# Reading a nanobody interface on YgiN, mutation by mutation

A glutamate projects from a helix of the quinol monooxygenase YgiN from Micrococcales, placing a negative charge beside a nonpolar patch of alanine, leucine and proline. This surface and a nearby loop and strand form the site for our nanobody.

Target sequence: MTVALYAEFTATPGNLERVRTLIDEFAGVVRAEPGNIRFDAHSVEAHPASIFVYELYRDPAAFEAHLAAPAGAVFNRALTDLVEGGGSTLTMLAPVSISL

Starting nanobody: QVQLQESGGGLVQPGGSLRLSCAASGGTFSKAVMSWVRQAPGEGREWVSSISARGSAIFYADSVKGRFTIARDNVKNTLYLLMDSLKSDDTAVYYCAKQFLDENGRLRIHWGQGTQVTVSS

In silico complex, binder last:
Amino acid sequence: MTVALYAEFTATPGNLERVRTLIDEFAGVVRAEPGNIRFDAHSVEAHPASIFVYELYRDPAAFEAHLAAPAGAVFNRALTDLVEGGGSTLTMLAPVSISL
Amino acid sequence: QVQLQESGGGLVQPGGSLRLSCAASGGTFSKAVMSWVRQAPGEGREWVSSISARGSAIFYADSVKGRFTIARDNVKNTLYLLMDSLKSDDTAVYYCAKQFLDENGRLRIHWGQGTQVTVSS
Repeated sequence: MTVALYAEFTATPGNLERVRTLIDEFAGVVRAEPGNIRFDAHSVEAHPASIFVYELYRDPAAFEAHLAAPAGAVFNRALTDLVEGGGSTLTMLAPVSISL
Repeated sequence: QVQLQESGGGLVQPGGSLRLSCAASGGTFSKAVMSWVRQAPGEGREWVSSISARGSAIFYADSVKGRFTIARDNVKNTLYLLMDSLKSDDTAVYYCAKQFLDENGRLRIHWGQGTQVTVSS
């Protein structure tokens, strides 16, 4: 069973370009994980400093591997000083209407 | 209050072995990614190894692969690092780190106090 979620974080004033660079670099690492299916980062059009990332993993073990991988710790540490609240917020999703 | 307490460090000769333990108190160990991170004198912190909450994914830094083994016991809330074939370059303070999602979806990390490992002839 796939694992779907979205992550949100908002760059503090003056830090949007650095945050965009960090998420772009991190996305490349995540997409190389064997169990990652999707890692799509967007900015909110009305609030460009706010980043929304849709993530999809093959199964719960793939998501656990993603959370344990060292690149995520590096990314999260770098975000600490650049975003509101010092980190991202993850929201887990349940399917309502999805392709099998 | 959640506490992480490392133990098992000490003085050992090159080629020797040590087993580090990190005892967790409080309620989130079984849902957390656990890591070992070390810091040599005058150096920054160096990530050593990580293990997923259920133990199904394990990662090692290249410098320790084949010599160190990470393990966890979710019944005893204890993280382990078995260190074999120790070298002088392994001399450092070893910290355990707990990463977990809080009730608001925020990733949090808690650190232990550290245990000294000294590899010397």

Each effect described here comes from a computed assessment of a predicted interface, so neither structures nor outcomes are measured. Numbering runs sequentially along each chain and follows no antibody scheme.

At the start, the binder's CDR1 and CDR2 loops cover target residues E64 to P70, while CDR3 lies along G85 to L90. Each mutant is made from, and compared with, the best design so far: the incumbent.

## 1. S52W

S52 in CDR2 rests against target E64 and hydrogen-bonds to it. Under S52W, predicted affinity falls steeply. No reliable pose emerges, but an indole plausibly cannot fit where the small hydroxyl sits. Serine stays.

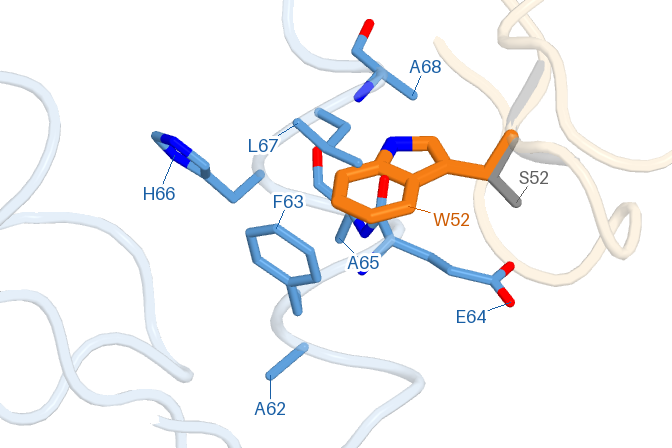
S52W is laid onto the earlier pose, with the old side chain gray, the new one orange and target residues, including E64 and A68, blue. Dashes in these pictures mark polar contacts in a single prediction; the discussion ignores those that don't recur across predictions.

## 2. L101R

L101 in CDR3 lies against target L90. The L101R variant is predicted to bind far worse and is dropped. Its placement is uncertain, though the likely cost is putting a charge into a hydrophobic contact.

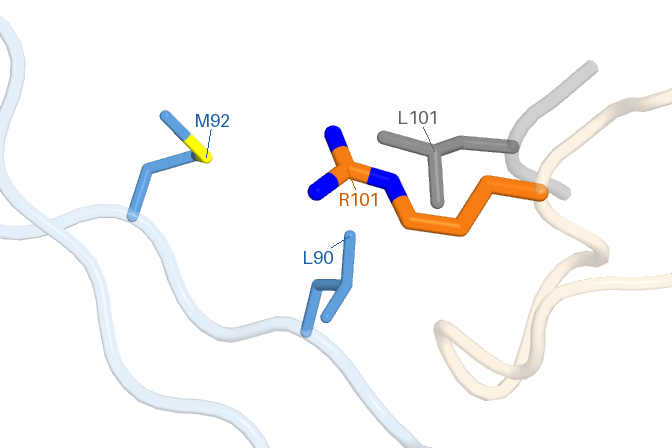
L101R is shown with target L90 and M92.

## 3. R54S

R54 in CDR2 meets target E64 through packing, a salt bridge and a backbone hydrogen bond. R54S strongly favors predicted binding and gives a new incumbent. Serine keeps the backbone bond and adds a side-chain hydrogen bond to E64. Perhaps accommodating the charged arginine costs more than its salt bridge repays.

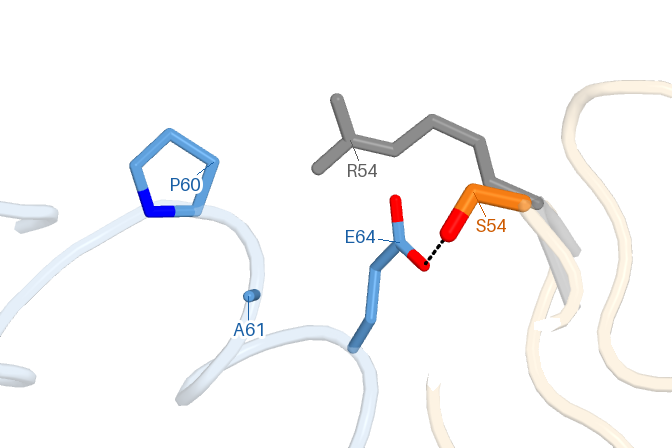
R54S is shown with target P60, A61 and E64.

## 4. G105S and I109E

In CDR3, G105 pairs backbone to backbone with target L90, while I109 has no lasting target contact. Under G105S and I109E, computed affinity rises, and both are carried forward.

S105 preserves the backbone pairing, and E109 forms a salt bridge with target R77. Binder Q99 gains a hydrogen bond to target N76, and binder R106 shifts its hydrogen bonds from target G85, S88 and T89 to the backbone of E84 and G87. The charge pair may help, but this mutant cannot divide the credit.

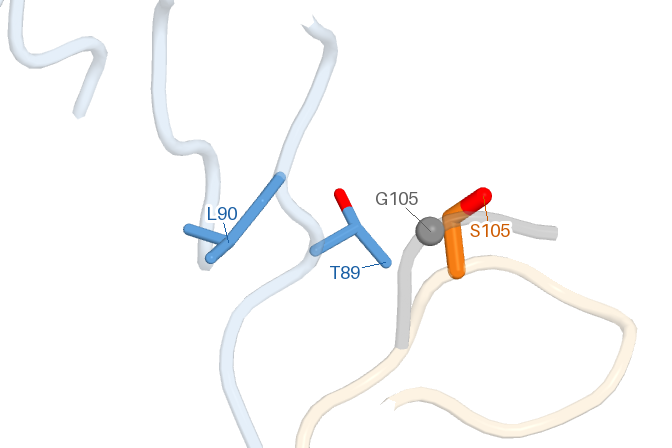
G105S is shown with target T89 and L90.

## 5. R106N and L107V

Besides bonding to the target loop, R106 in CDR3 leans on G85, G87 and T89. Its neighbor L107 touches target L90 and pairs with the S88 backbone. The variant with R106N and L107V is expected to bind worse, so neither is kept. N106 makes only a hydrogen bond to T89, while V107 retains leucine's contacts. Either shorter side chain could be responsible.

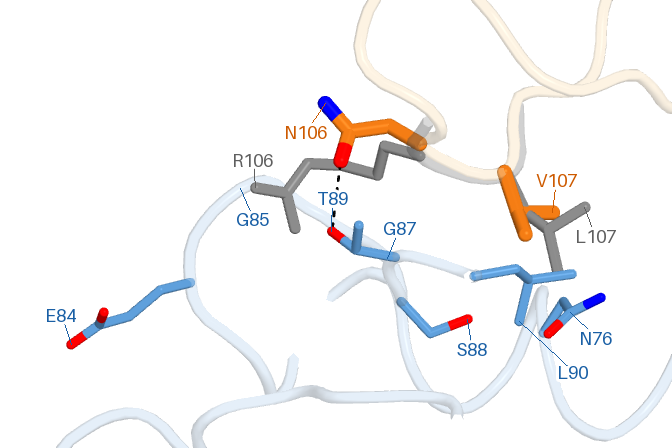
R106N and L107V are shown with target residues including G87, S88, T89 and L90.

## 6. R108L

R108 in CDR3 hydrogen-bonds to the backbone of target G85. R108L disfavors modelled binding, and arginine stays. Leucine only grazes G85, and binder R106 loses its loop hydrogen bonds and its contact with target T89. A nonpolar side chain may be a poor partner for this stretch of backbone.

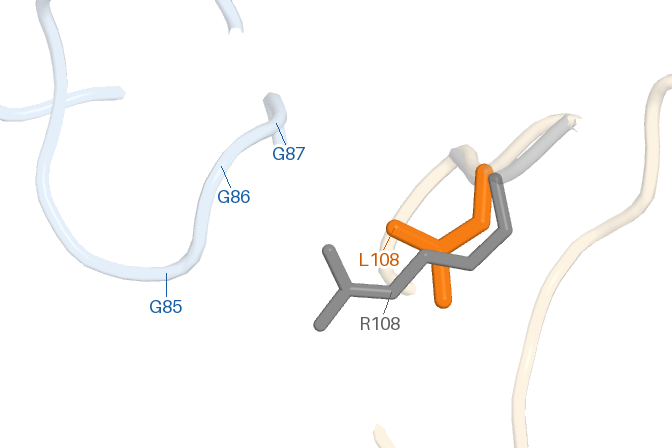
R108L is shown with target G85, G86 and G87.

## 7. R106T

Binder R106, which reaches target E84, G85, G87 and T89, now changes alone. Under R106T, predicted affinity holds steady, leaving the incumbent in place. Threonine touches G87 and hydrogen-bonds to T89, so arginine's long reach appears dispensable. This casts suspicion on L107V in mutant 5, although asparagine need not behave like threonine.

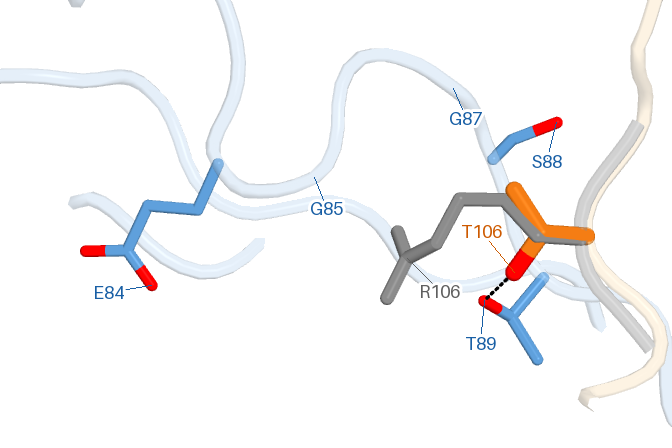
R106T is shown with target E84, G85, G87, S88 and T89.

## 8. A53W

A53 in CDR2 only brushes target E64. The A53W variant is predicted to bind about equally and is not adopted. Tryptophan lies against target F63, E64 and L67 and hydrogen-bonds to E64. Binder F59 and E109 also gain packing against target A65 and R77, respectively. The contacts do not explain why so much added surface brings no benefit.

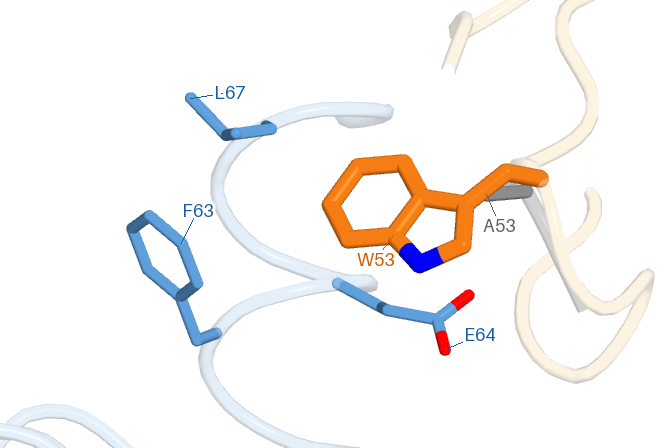
A53W is shown with target F63, E64 and L67.

## 9. S105G

S105 in CDR3 pairs with the backbone of target L90, and S105G restores glycine while leaving binder E109 in place. The reversal disfavors predicted binding, so serine contributes in its own right and stays.

Glycine makes the same backbone bond, but binder R106 exchanges its bonds to target E84 and G87 for one to G85 and loses contact with T89. Serine, being less flexible, may hold CDR3 in a suitable shape.

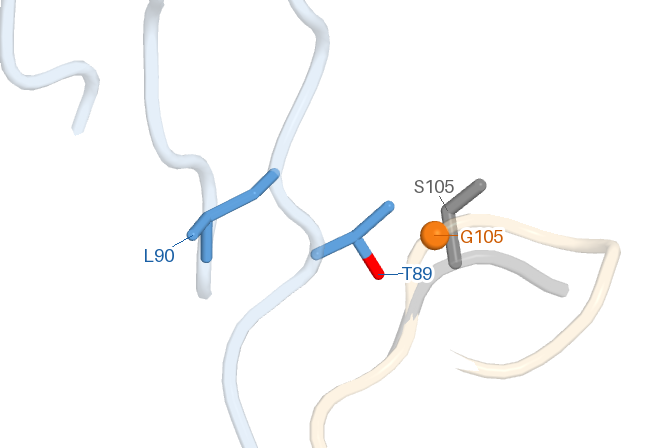
S105G is shown with target T89 and L90.

## 10. R106L

R106L removes the CDR3 side chain that hydrogen-bonds to target E84 and G87. Computed affinity is essentially unchanged, and the incumbent stands. Leucine rests on target G87 and S88, suggesting that this position needs neither charge nor side-chain hydrogen bonds. Binder R108 also loses its bond to target G85, so that loss alone is unlikely to explain mutant 6.

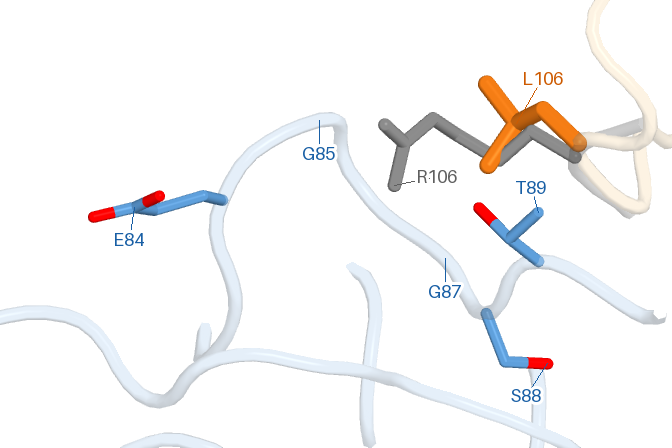
R106L is shown with target E84, G85, G87, S88 and T89.

## 11. L107W

L107 in CDR3 sits against target L90 and pairs with the S88 backbone. The L107W variant is predicted to bind better and becomes the incumbent. Tryptophan keeps the backbone bond but now packs against target L67 and N76, while binder Q99 loses its hydrogen bond to N76. The broad ring probably fills space toward the helices that leucine or valine cannot reach.

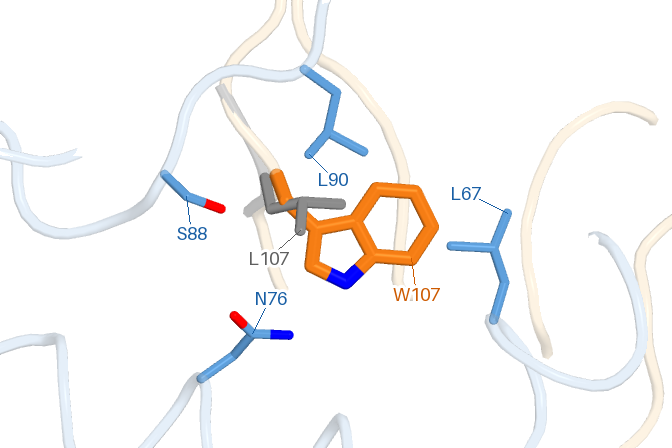
L107W is shown with target L67, N76, S88 and L90.

## 12. S52E

S52 in CDR2 still hydrogen-bonds to target E64. S52E strongly disfavors modelled binding and is discarded. There is no dependable pose to inspect. Repulsion between the glutamates is plausible, but uncharged tryptophan also fares badly here, so extra bulk or loss of the hydroxyl may be the shared cause.

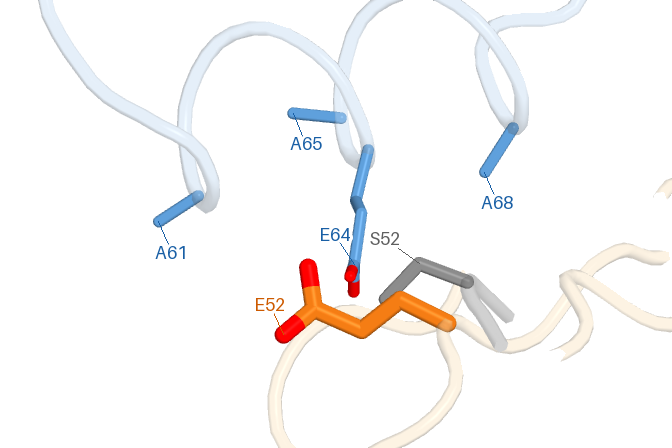
S52E is shown with target A61, E64, A65 and A68.

## 13. S54M

S54 in CDR2 bonds to target E64 through both backbone and side chain. Under S54M, predicted affinity stays level, and serine is retained. Methionine keeps the backbone bond and replaces the hydroxyl's bond with packing. The gain from R54S therefore seems to owe more to removing arginine than to serine's size or hydroxyl.

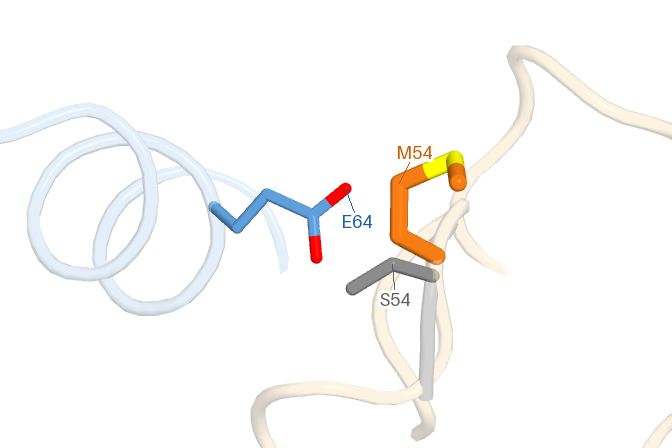
S54M is shown with target E64.

## 14. S50V and E109W

S50 in CDR2 makes glancing contact with target A68, and E109 in CDR3 forms the salt bridge with target R77. The variant with S50V and E109W is expected to bind far worse, and both mutations are dropped. No trustworthy complex is predicted. Tryptophan cannot form the salt bridge, and valine might crowd the interface, but their effects cannot be separated.

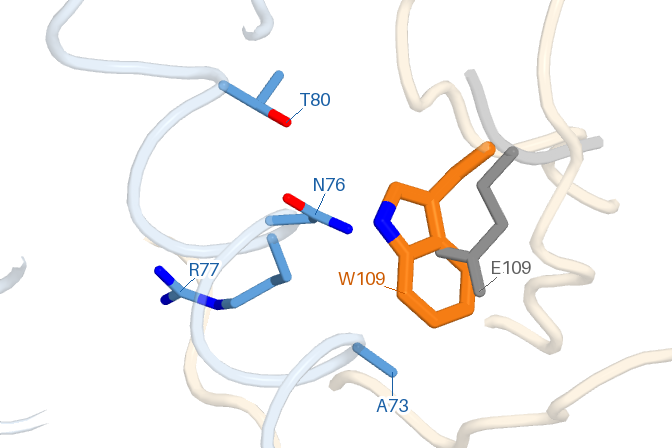
E109W is shown with target A73, N76, R77 and T80.

## 15. R106T

R106T returns, now beside binder W107, with the arginine still bonded to target E84 and G87. The mutation has a neutral influence on predicted binding and is not kept. Threonine again touches target G87 and bonds to T89, so the position's tolerance appears to survive a bulkier neighbor.

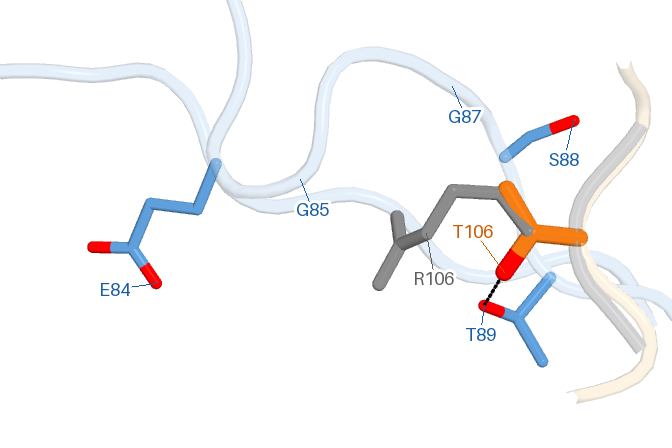
R106T is shown with target residues including E84, G87 and T89.

## 16. V33K

V33 in CDR1 nestles against target L67 and A68. Under V33K, computed affinity drops sharply, and valine stays. The mutant cannot be placed with confidence. Lysine probably forces a long, charged side chain onto a nonpolar patch with no partner for it.

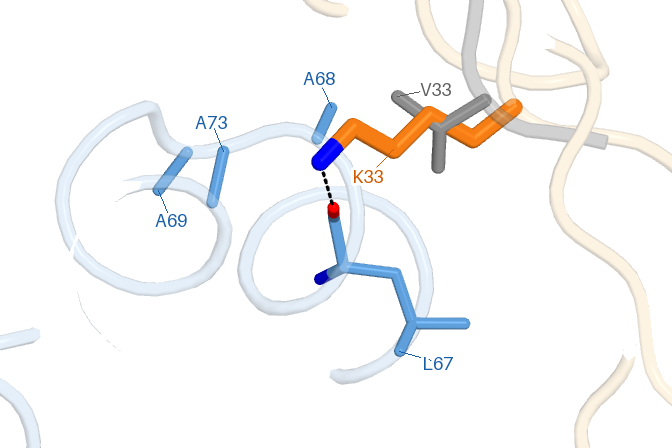
V33K is shown with target L67, A68, A69 and A73.

## What this target wants

The best design is mutant 11, which carries R54S, G105S, L107W and I109E. It has a confidently modelled interface and is predicted to bind far better than the start.

Final sequence: QVQLQESGGGLVQPGGSLRLSCAASGGTFSKAVMSWVRQAPGEGREWVSSISASGSAIFYADSVKGRFTIARDNVKNTLYLLMDSLKSDDTAVYYCAKQFLDENSRWREHWGQGTQVTVSS

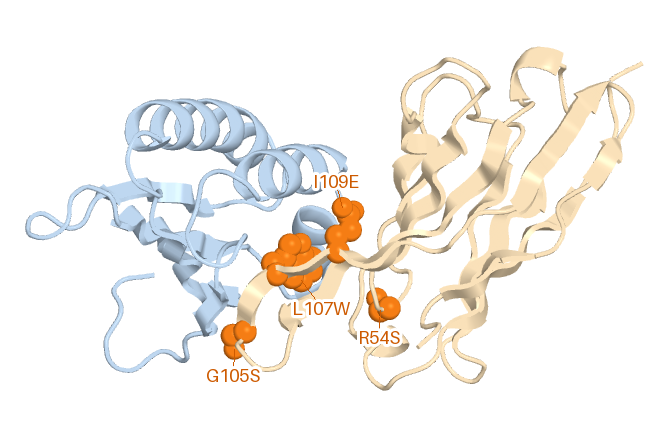
The whole final complex shows the target in pale blue and the binder in pale orange, with side chains that differ from the start as orange spheres.

Around target E64, the predictions favor neutral hydrogen-bond donors, supplied by binder S52, S54 and S56. Position 52 does best as serine, whereas 54 accepts serine or methionine and fares poorly as arginine. On the adjoining nonpolar patch, binder V33 covers target L67 and A68. Binder W47, A57 and F59 complete that packing, though they are untested.

Along the target's loop and strand, the predictions favor backbone pairing from binder positions 105 and 107, with serine over glycine at 105 and a large aromatic at 107. They also favor hydrophobic leucine at 101 and arginine over leucine at 108. Glutamate at 109 plausibly suits target R77, although its contribution is never isolated.

Binder positions 53 and 106 tolerate the single mutations tried, without predicted gain. The changes to avoid, by these predictions, are larger side chains at 52 and positive charges at the hydrophobic positions 33 and 101.